A surface that mixes exposed aromatic rings, proline-rich loops and a charged arginine poses a double problem: a binder must cover the nonpolar groups closely while giving the charge a partner. Here that surface belonged to a class I SAM-dependent methyltransferase, and the binder was a nanobody.

Target sequence: MVTLSPSPEHMPHQQRRIAESFGTDATRYDRTRPHYPRALADAVLDGLDGRRVLDVGIGTGLSALPFRAAGADVVGIEVDERMAEVARSKGFVVETARFEEWDPAGRTFDAVIAGQTWHWVDPDTGARQAARVVRPGGRIALFWNAAEPEPAVASAFARVYRDVDTGLPFTPFATSATTGQDRFLEPAEAGLLRTGDFAPPERLQLAWTATITRQAWLDQVPTNGGHHLIPADQLTLLLNGLGAVVDAHGGTFTMRYTTHATVARRL

Starting nanobody: QLQLVESGGGLVQAGGSMRLSCAASRNIIGATLGWHRQAPGKQRELVAKIDGSSPTYADSVKGRFTISRDNTKNTVYLQMNSLKVEDTAVYYCAAFFELTQDFYWGQGTQVTVSS

Computed backbone of the complex, before any changes:
């Protein structure tokens, strides 16, 4: 498998190997990350006559899929060309740009969406840019998936992480992911309100679950934030330990997702 | 992907001061930011972290080190005063996004405190 990570290499003397691994990290991201529920798209689009959607930080297209399924015409913005190319392979129109600096070229949209993205965006500059492109009566929807394995599995995973010398600064799964939403939501909401162009945002939460197989989990774990720095021998021990946990639970486990969203109408 | 790049390390005499900076490639307002250090033969340890505007320090550096953040510059700082030989280590910037449970590390910068 072509698995070249883009982090340590540059192109001149490795163009052949890098080209062959092109999109490898993005493809792995695409297949290992959760989708977003259709109910999210339905809620955001409810009551809109138009279906033109700008997806800020479209990534590999996962945030856009339920919107397109709901009939939206999606244009994506993405800074990472490798991610953008995966989204394009799914039929999305994607412009490679940083949203704060992106030129809308006179275009307007019925909705702006951002999944797993807005915490990267300057809350004031981003909100002003969104206000410029969302038509009056349209919406901005900013959302994040929080994922938490069923409690017994989460506790067992945390134990494996404590037992292996990973070098990570904190033990994954030792704290609940569902308690951090305000850190992302509050700055985004405040930025929207400071523009004067959005009605007070409304929050929604959508709880859902997925069954995660041993293979899918072990494929995902090396892509989690910071795991690329775990030494190869320690990563092998970690994956063996995590795999053993999943085996003890019958080869699969339940992942509990909460999609946290804040939605604001353009005035 | 977030990239973190530390700077400001080097050689300093005991009792001296040094300021480390960590530049983030993207907005860090939603992150808990931190500095960790790793001395030769030891595990990486937390030195200081800042959650919003609320800093926390390891006992060994309290009163001598100050963590701060400038969200408009996507930068976190570590001001190190009254440096001791025992502070010699590679210092790593870290970011933690609680909602997504994502962790990011910088590449590290060497601080050497000479007697």
């Amino acid at each position: 498998m072509v698995t070249l990570s883009p982090s340590p290499e540059h192109m001149p003397h490795q163009q052949r190997r890098i080209a062959e691994s092109f999109g490898t990290d993005a493809t792995r991201y695409d297949r290992t990350r959760p989708h977003y529920p259709r109910a999210l798209a339905d809620a955001v689009l409810d009551g809109l006559d138009g279906r033109r959607v700008l997806d800020v930080g479209i990534g590999t297209g996962l945030s856009a899929l339920p919107f397109r399924a709901a009939g939206a015409d999606v244009v994506g913005i993405e800074v990472d060309e490798r991610m953008a190319e995966v989204a394009r392979s799914k039929g999305f129109v994607v412009e490679t740009a940083r949203f704060e600096e992106w030129d809308p070229a006179g275009r307007t949209f019925d909705a702006v969406i951002a999944g797993q993205t807005w915490h990267w965006v300057d809350p004031d500059t981003g909100a002003r840019q969104a206000a410029r492109v969302v038509r009056p009566g349209g919406r901005i929807a900013l959302f994040w998936n929080a994922a938490e394995p069923e409690p017994a599995v989460a506790s067992a995973f945390a134990r494996v992480y404590r037992d292996v010398d990973t070098g990570l600064p904190f033990t994954p799964f030792a704290t609940s992911a569902t308690t951090g939403q305000d850190r992302f939501l509050e700055p985004a909401e405040a930025g929207l309100l400071r523009t004067g162009d959005f009605a007070p945002p409304e929050r929604l939460q959508l709880a859902w679950t997925a069954t995660i197989t041993r293979q899918a989990w072990l494929d995902q774990v090396p892509t989690n934030g910071g795991h690329h720095l775990i030494p190869a021998d320690q990563l092998t021990l970690l994956l063996n330990g995590l795999g053993a946990v999943v085996d003890a639970h019958g080869g699969t486990f339940t992942m509990r997702y909460t999609t946290h969203a804040t939605v604001a109408r353009r005035l | 992907q977030l990239q973190l790049v530390e700077s400001g390390g080097g050689l300093v005499q005991a009792g001296g001061s040094m300021r480390l900076s960590c530049a983030a490639s993207r907005n860090i307002i939603g992150a808990t930011l931190g500095w960790h250090r790793q001395a030769p033969g030891k595990q990486r340890e937390l030195v200081a972290k800042i959650d919003g505007s609320s800093p926390t320090y390891a006992d060994s550096v309290k009163g001598r080190f100050t963590i701060s953040r400038d969200n408009t510059k996507n930068t976190v700082y570590l001001q190190m005063n009254s440096l001791k030989v025992e502070d010699t280590a590679v210092y790593y910037c870290a970011a933690f996004f609680e909602l997504t449970q994502d962790f990011y590390w910088g590449q590290g910068t060497q601080v050497t405190v000479s007697s």

Every structure and every reported effect came from computational prediction rather than measurement. Numbering is sequential along each chain and follows no antibody scheme, and residues belong to the nanobody unless marked as the target's. Each mutant was built on, and compared with, the best design up to that point, called the working design.

## Thr100Ile

Thr100, in CDR3, rested against target Phe184. The Thr100Ile replacement greatly enhanced predicted affinity and entered the working design. Isoleucine kept that contact and also reached target His119 and Trp144. Exchanging a hydroxyl for a larger hydrocarbon group probably filled the space among these rings better.

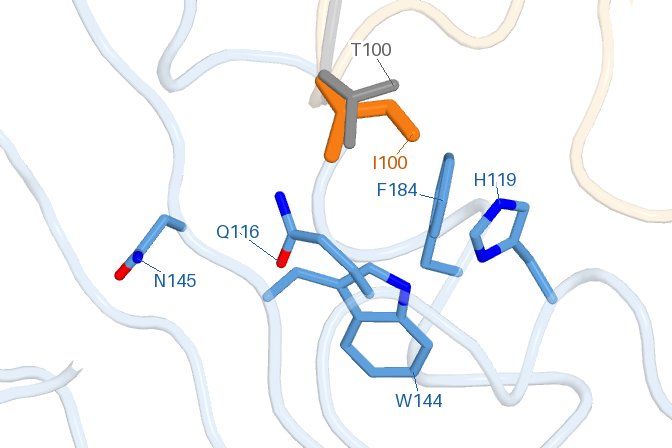
Thr100Ile, with the old side chain in gray, the new one in orange, and target residues including His119, Trp144 and Phe184 in blue. The close-ups each come from a single predicted structure, whose polar contacts are dashed; a bond that most other predictions lack is treated as absent in the text.

## Thr32Ile

Thr32, in CDR1, had no consistent partner on the target. For Thr32Ile, predicted binding was up, and the replacement was kept. Isoleucine lay against target Arg183, while Glu98 gained a salt bridge to that arginine and a contact with target Thr179. Leu99 also reached target His260. The isoleucine may have steadied the arginine for charge pairing.

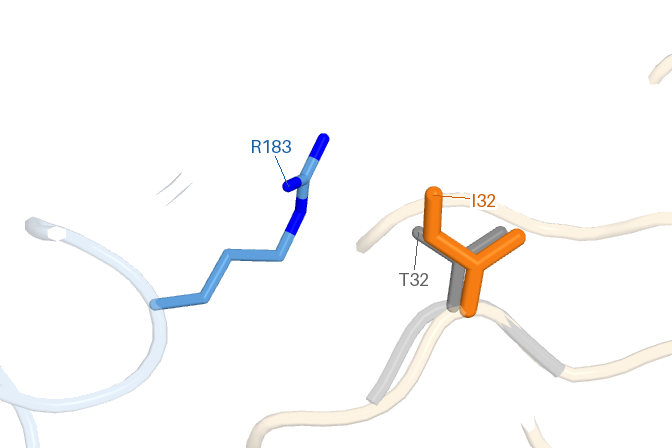
Thr32Ile beside target Arg183.

## Phe103Val

Phe103, in CDR3, covered target Pro169 and Phe170. With Phe103Val, modelled binding worsened, so phenylalanine stayed. Valine touched both residues and target Gly225, with a backbone hydrogen bond to target Gly226, but Leu99 lost target His260. The smaller side chain probably covered this loop less fully despite having more neighbours.

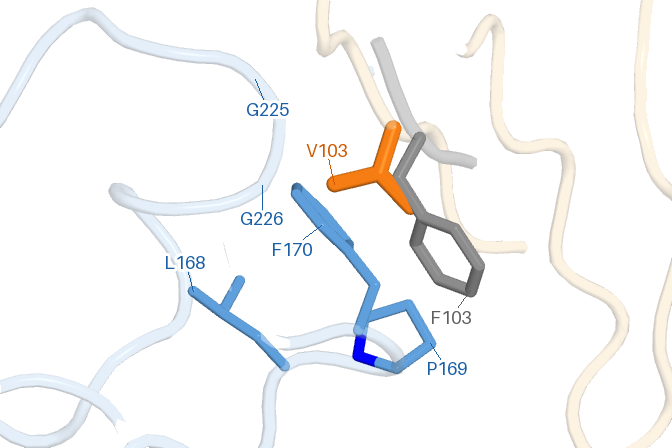
Phe103Val with target Pro169, Phe170, Gly225 and Gly226.

## Phe97Asp

Phe97, in CDR3, sat among target His119, Trp120 and Phe184. The Phe97Asp replacement sharply reduced predicted affinity and was discarded. The mutant could not be placed reliably on the target, so its contacts were unknown. A likely cause was the cost of removing a ring and burying a carboxylate among aromatic groups.

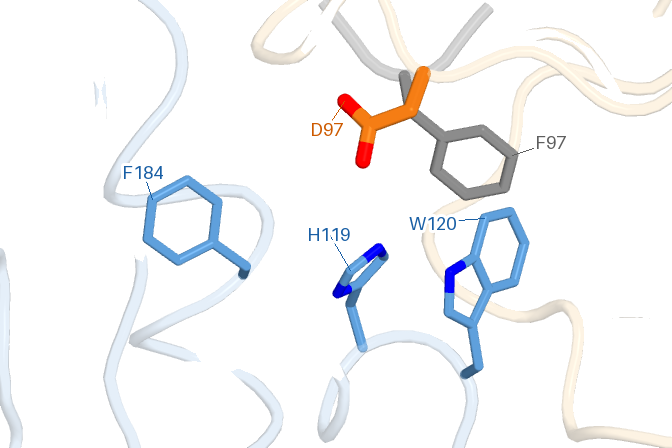
Phe97Asp with target His119, Trp120 and Phe184.

## Arg26Phe

Arg26, in CDR1, touched target Trp120 and lay near the like charge of target Arg98. For Arg26Phe, computed binding was far down, and arginine remained. Phenylalanine still met the tryptophan. Elsewhere, Asn27 gained a backbone hydrogen bond to target Trp120 and Phe103 met target Gly226, while Glu98 lost target Thr179 and Leu99 lost target His260. These mixed changes did not explain so large a decline.

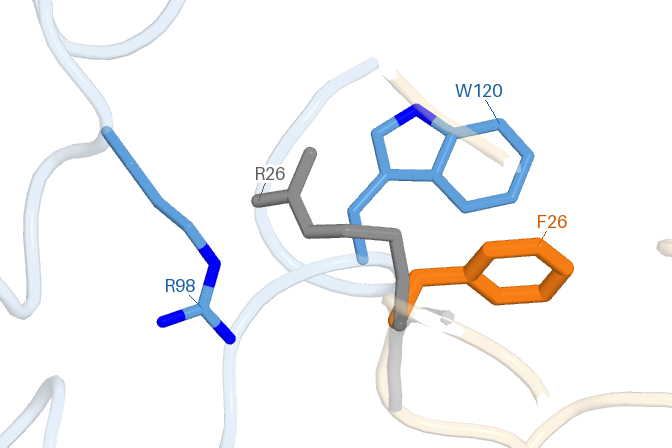
Arg26Phe with target Arg98 and Trp120.

## Asp51Tyr

Asp51, in CDR2, formed a salt bridge with target Arg183. With Asp51Tyr, predicted binding worsened greatly, and the mutant was set aside. Tyrosine leaned against the arginine but could not balance its charge, which suggested that the ion pair mattered more than contact alone.

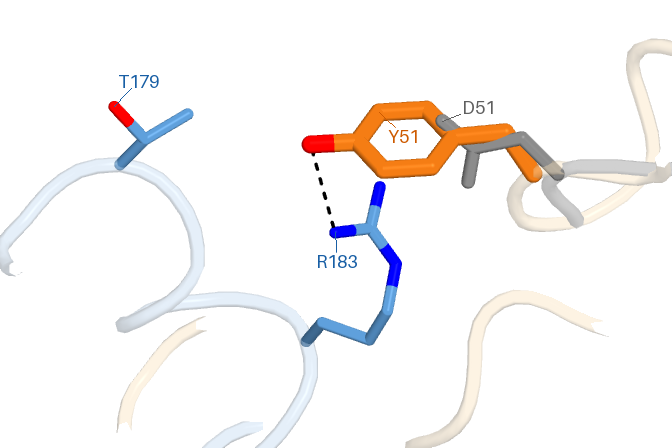
Asp51Tyr with target Thr179 and Arg183.

## Gly30Ala

Gly30, in CDR1, only grazed target Arg183 and Phe184. The Gly30Ala replacement enhanced predicted affinity and joined Ile32 and Ile100 in the working design. The new methyl group met target Phe184, and the nanobody settled into a different position. Alanine may have filled a small gap or restrained the loop, since it allows fewer backbone conformations than glycine.

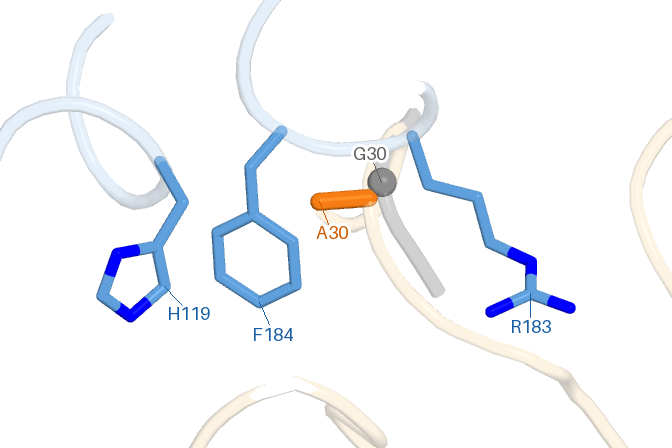
Gly30Ala with target His119, Arg183 and Phe184.

## Leu99Phe

Leu99, in CDR3, contacted target Ala146, Gly180, Gln181, Phe184 and His260. For Leu99Phe, expected binding was about flat, so leucine stayed. Phenylalanine kept those partners and added target Trp144 and Thr178, while Asn27 gained a backbone hydrogen bond to target Trp120. The nanobody moved, apparently accommodating the ring without net benefit.

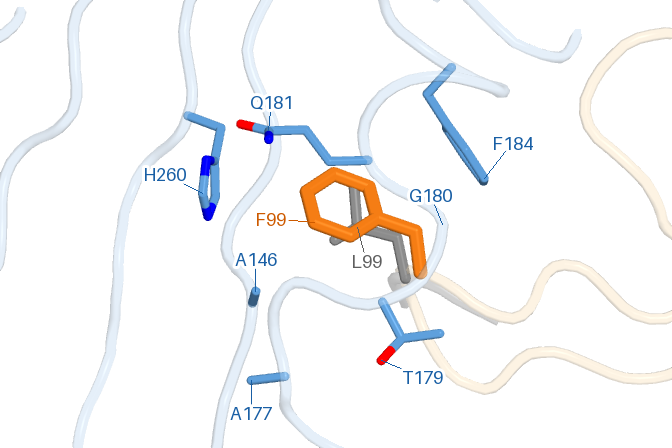
Leu99Phe with target Ala146, Gly180, Gln181, Phe184 and His260.

## Ile100Thr

Ile100 lay against target His119, Trp144 and Phe184. With the reversal Ile100Thr, modelled binding worsened, and isoleucine was retained. Threonine kept only target Phe184. In the repositioned complex, Asp102 and Phe103 gained hydrogen bonds to the backbone of target Gly225 and Gly226, respectively, but Asn27 lost its bond to target His119, and Leu99 lost target Gly180 and His260. The new bonds apparently could not make up for isoleucine's nonpolar packing.

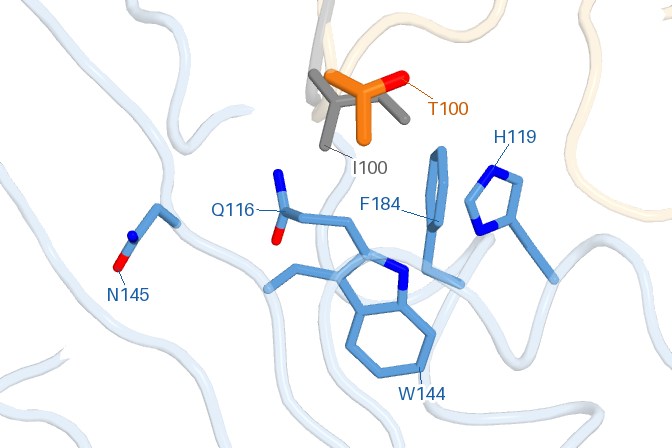
Ile100Thr with target His119, Trp144 and Phe184.

## Ile29His

Ile29, in CDR1, touched target Pro187. The Ile29His replacement was roughly neutral for predicted affinity and was not adopted. Histidine added target His119 and Pro123 as the nanobody shifted. Asn27 meanwhile traded its hydrogen bonds to the backbone of target His119 and Val121 for one to target Trp120, so gains and losses may have cancelled.

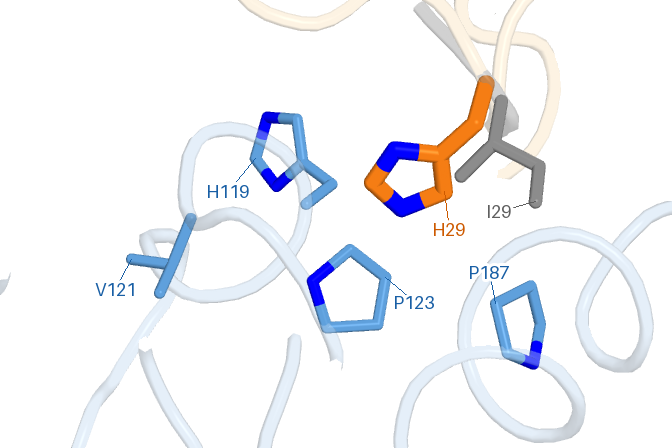
Ile29His with target His119, Val121, Pro123 and Pro187.

## Arg26Leu

Arg26 still rested on target Trp120. For Arg26Leu, computed binding was essentially flat, and the working design stood. Leucine preserved that contact in a shifted complex, where Asn27 gained a backbone bond to the tryptophan and Ile100 lost target His119. A positive charge therefore seemed dispensable here. A nonaromatic chain might fit more easily than a rigid ring, although phenylalanine had been tested before Ala30 was present.

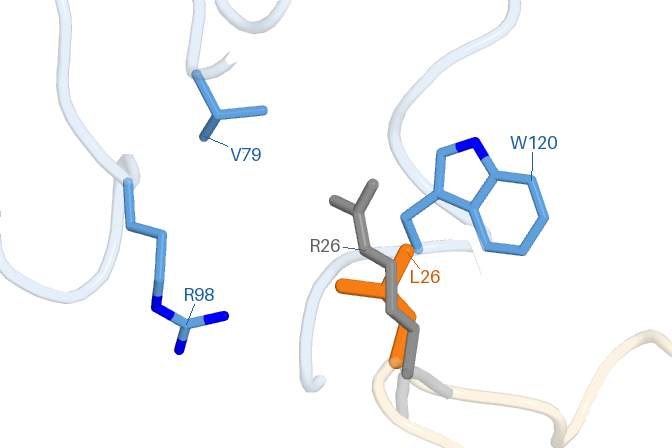
Arg26Leu with target Val79, Arg98 and Trp120.

## Phe97Trp

Phe97 contacted target His119, Trp120 and Phe184. With Phe97Trp, predicted binding held about level, and phenylalanine was kept. Tryptophan met the same partners, suggesting that either ring could serve. As the nanobody adjusted, backbone bonds formed from Asn27 to target Trp120 and from Phe103 to target Gly226, while Asn27 lost its bonds to target His119 and Val121.

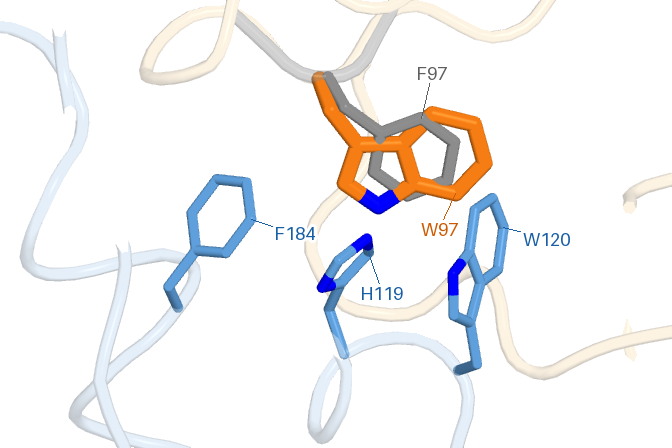
Phe97Trp with target His119, Trp120 and Phe184.

## Gln101Leu

Gln101, in CDR3, made only glancing contact with target Phe170, Pro172, Phe173 and Gly225. The Gln101Leu replacement left predicted affinity about unchanged and was not carried forward. Leucine settled against target Phe173 and Phe103 gained a backbone bond to target Gly226, but Ile100 lost target His119, perhaps offsetting the gains.

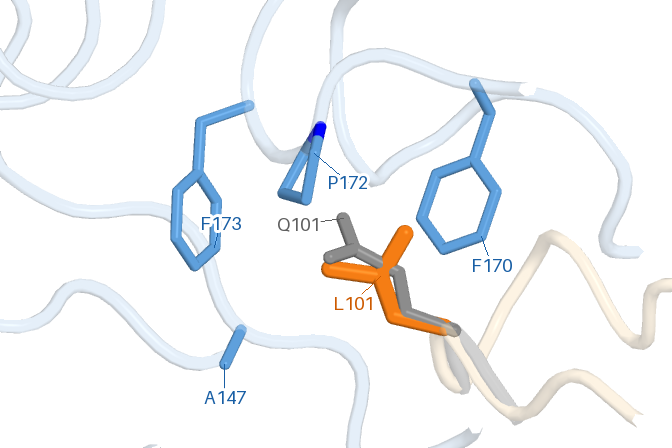
Gln101Leu with target Phe170, Pro172 and Phe173.

## Ile29Leu

Ile29 had target Pro187 as its partner. For Ile29Leu, modelled binding was about flat, so isoleucine remained. Leucine touched both target Pro123 and Pro187. As with histidine, a wider reach brought no clear advantage, which suggested a tolerant position.

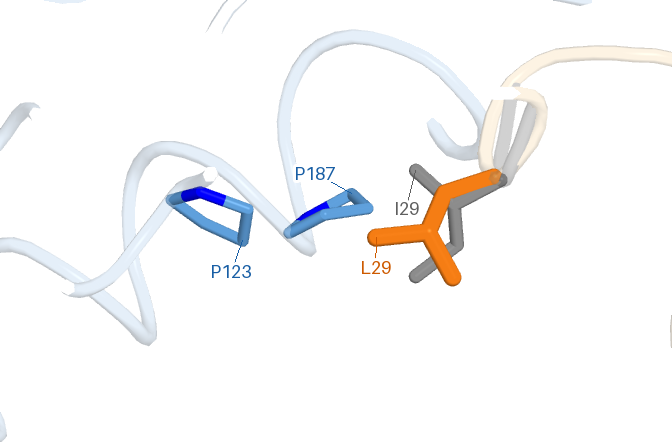
Ile29Leu with target Pro123 and Pro187.

## Phe97Ile

Phe97 again began among target His119, Trp120 and Phe184. With Phe97Ile, predicted binding worsened severely, and the mutant was dropped. Isoleucine touched target His119 and Arg183 but missed the tryptophan and phenylalanine. The nanobody moved, gaining some contacts while Asn27, Glu98 and Leu99 each lost one. Taken with the aspartate and tryptophan mutants, this implied that the position needed a broad aromatic face, and that hydrophobicity alone was insufficient.

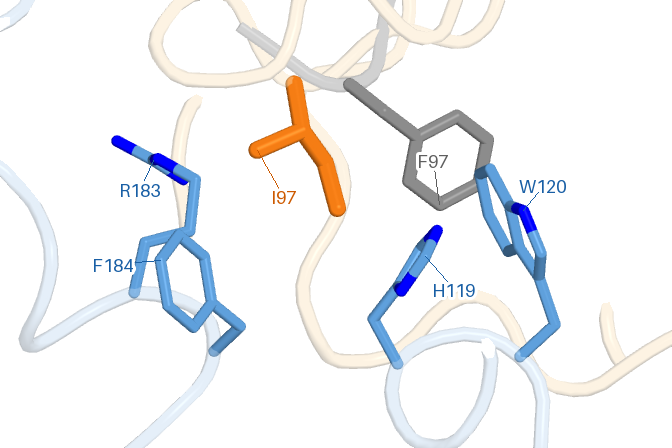
Phe97Ile with target His119, Trp120, Arg183 and Phe184.

## The resulting design

The best design combined Thr100Ile, Thr32Ile and Gly30Ala. Its predicted binding was far better than that of the starting nanobody, and its interface was modelled with confidence.

Final nanobody: QLQLVESGGGLVQAGGSMRLSCAASRNIIAAILGWHRQAPGKQRELVAKIDGSSPTYADSVKGRFTISRDNTKNTVYLQMNSLKVEDTAVYYCAAFFELIQDFYWGQGTQVTVSS

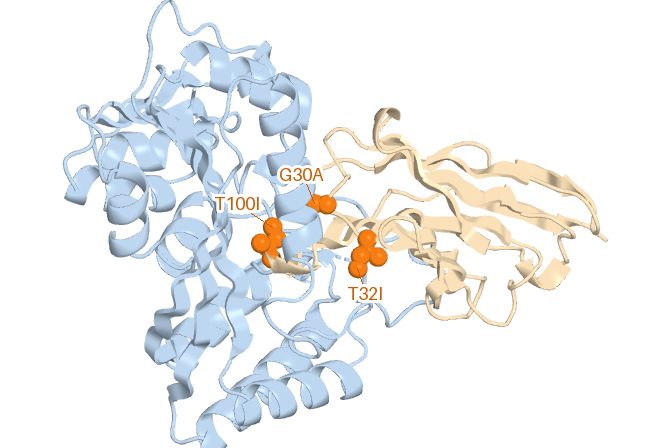
The whole final complex, with the target in pale blue, the nanobody in pale orange, and side chains that differ from the start as orange spheres.

The predictions favored close nonpolar coverage of target His119, Trp120, Trp144 and Phe184. That meant an aromatic ring at binder position 97, isoleucine over threonine at 100, alanine over glycine at 30, and either leucine or phenylalanine at 99. On target Pro169 and Phe170, they preferred Phe103 to the smaller valine. Around target Arg183, they favored the carboxylate of Asp51 and the hydrocarbon chain of Ile32. Glu98 also paired with that arginine, although it was never varied.

Positions 29 and 101 tolerated the replacements tried, and position 26 accepted arginine or leucine. The changes to avoid, by these predictions, were removing the ring at 97 or 103, giving up the negative charge at 51, returning to threonine at 100, and placing phenylalanine at 26.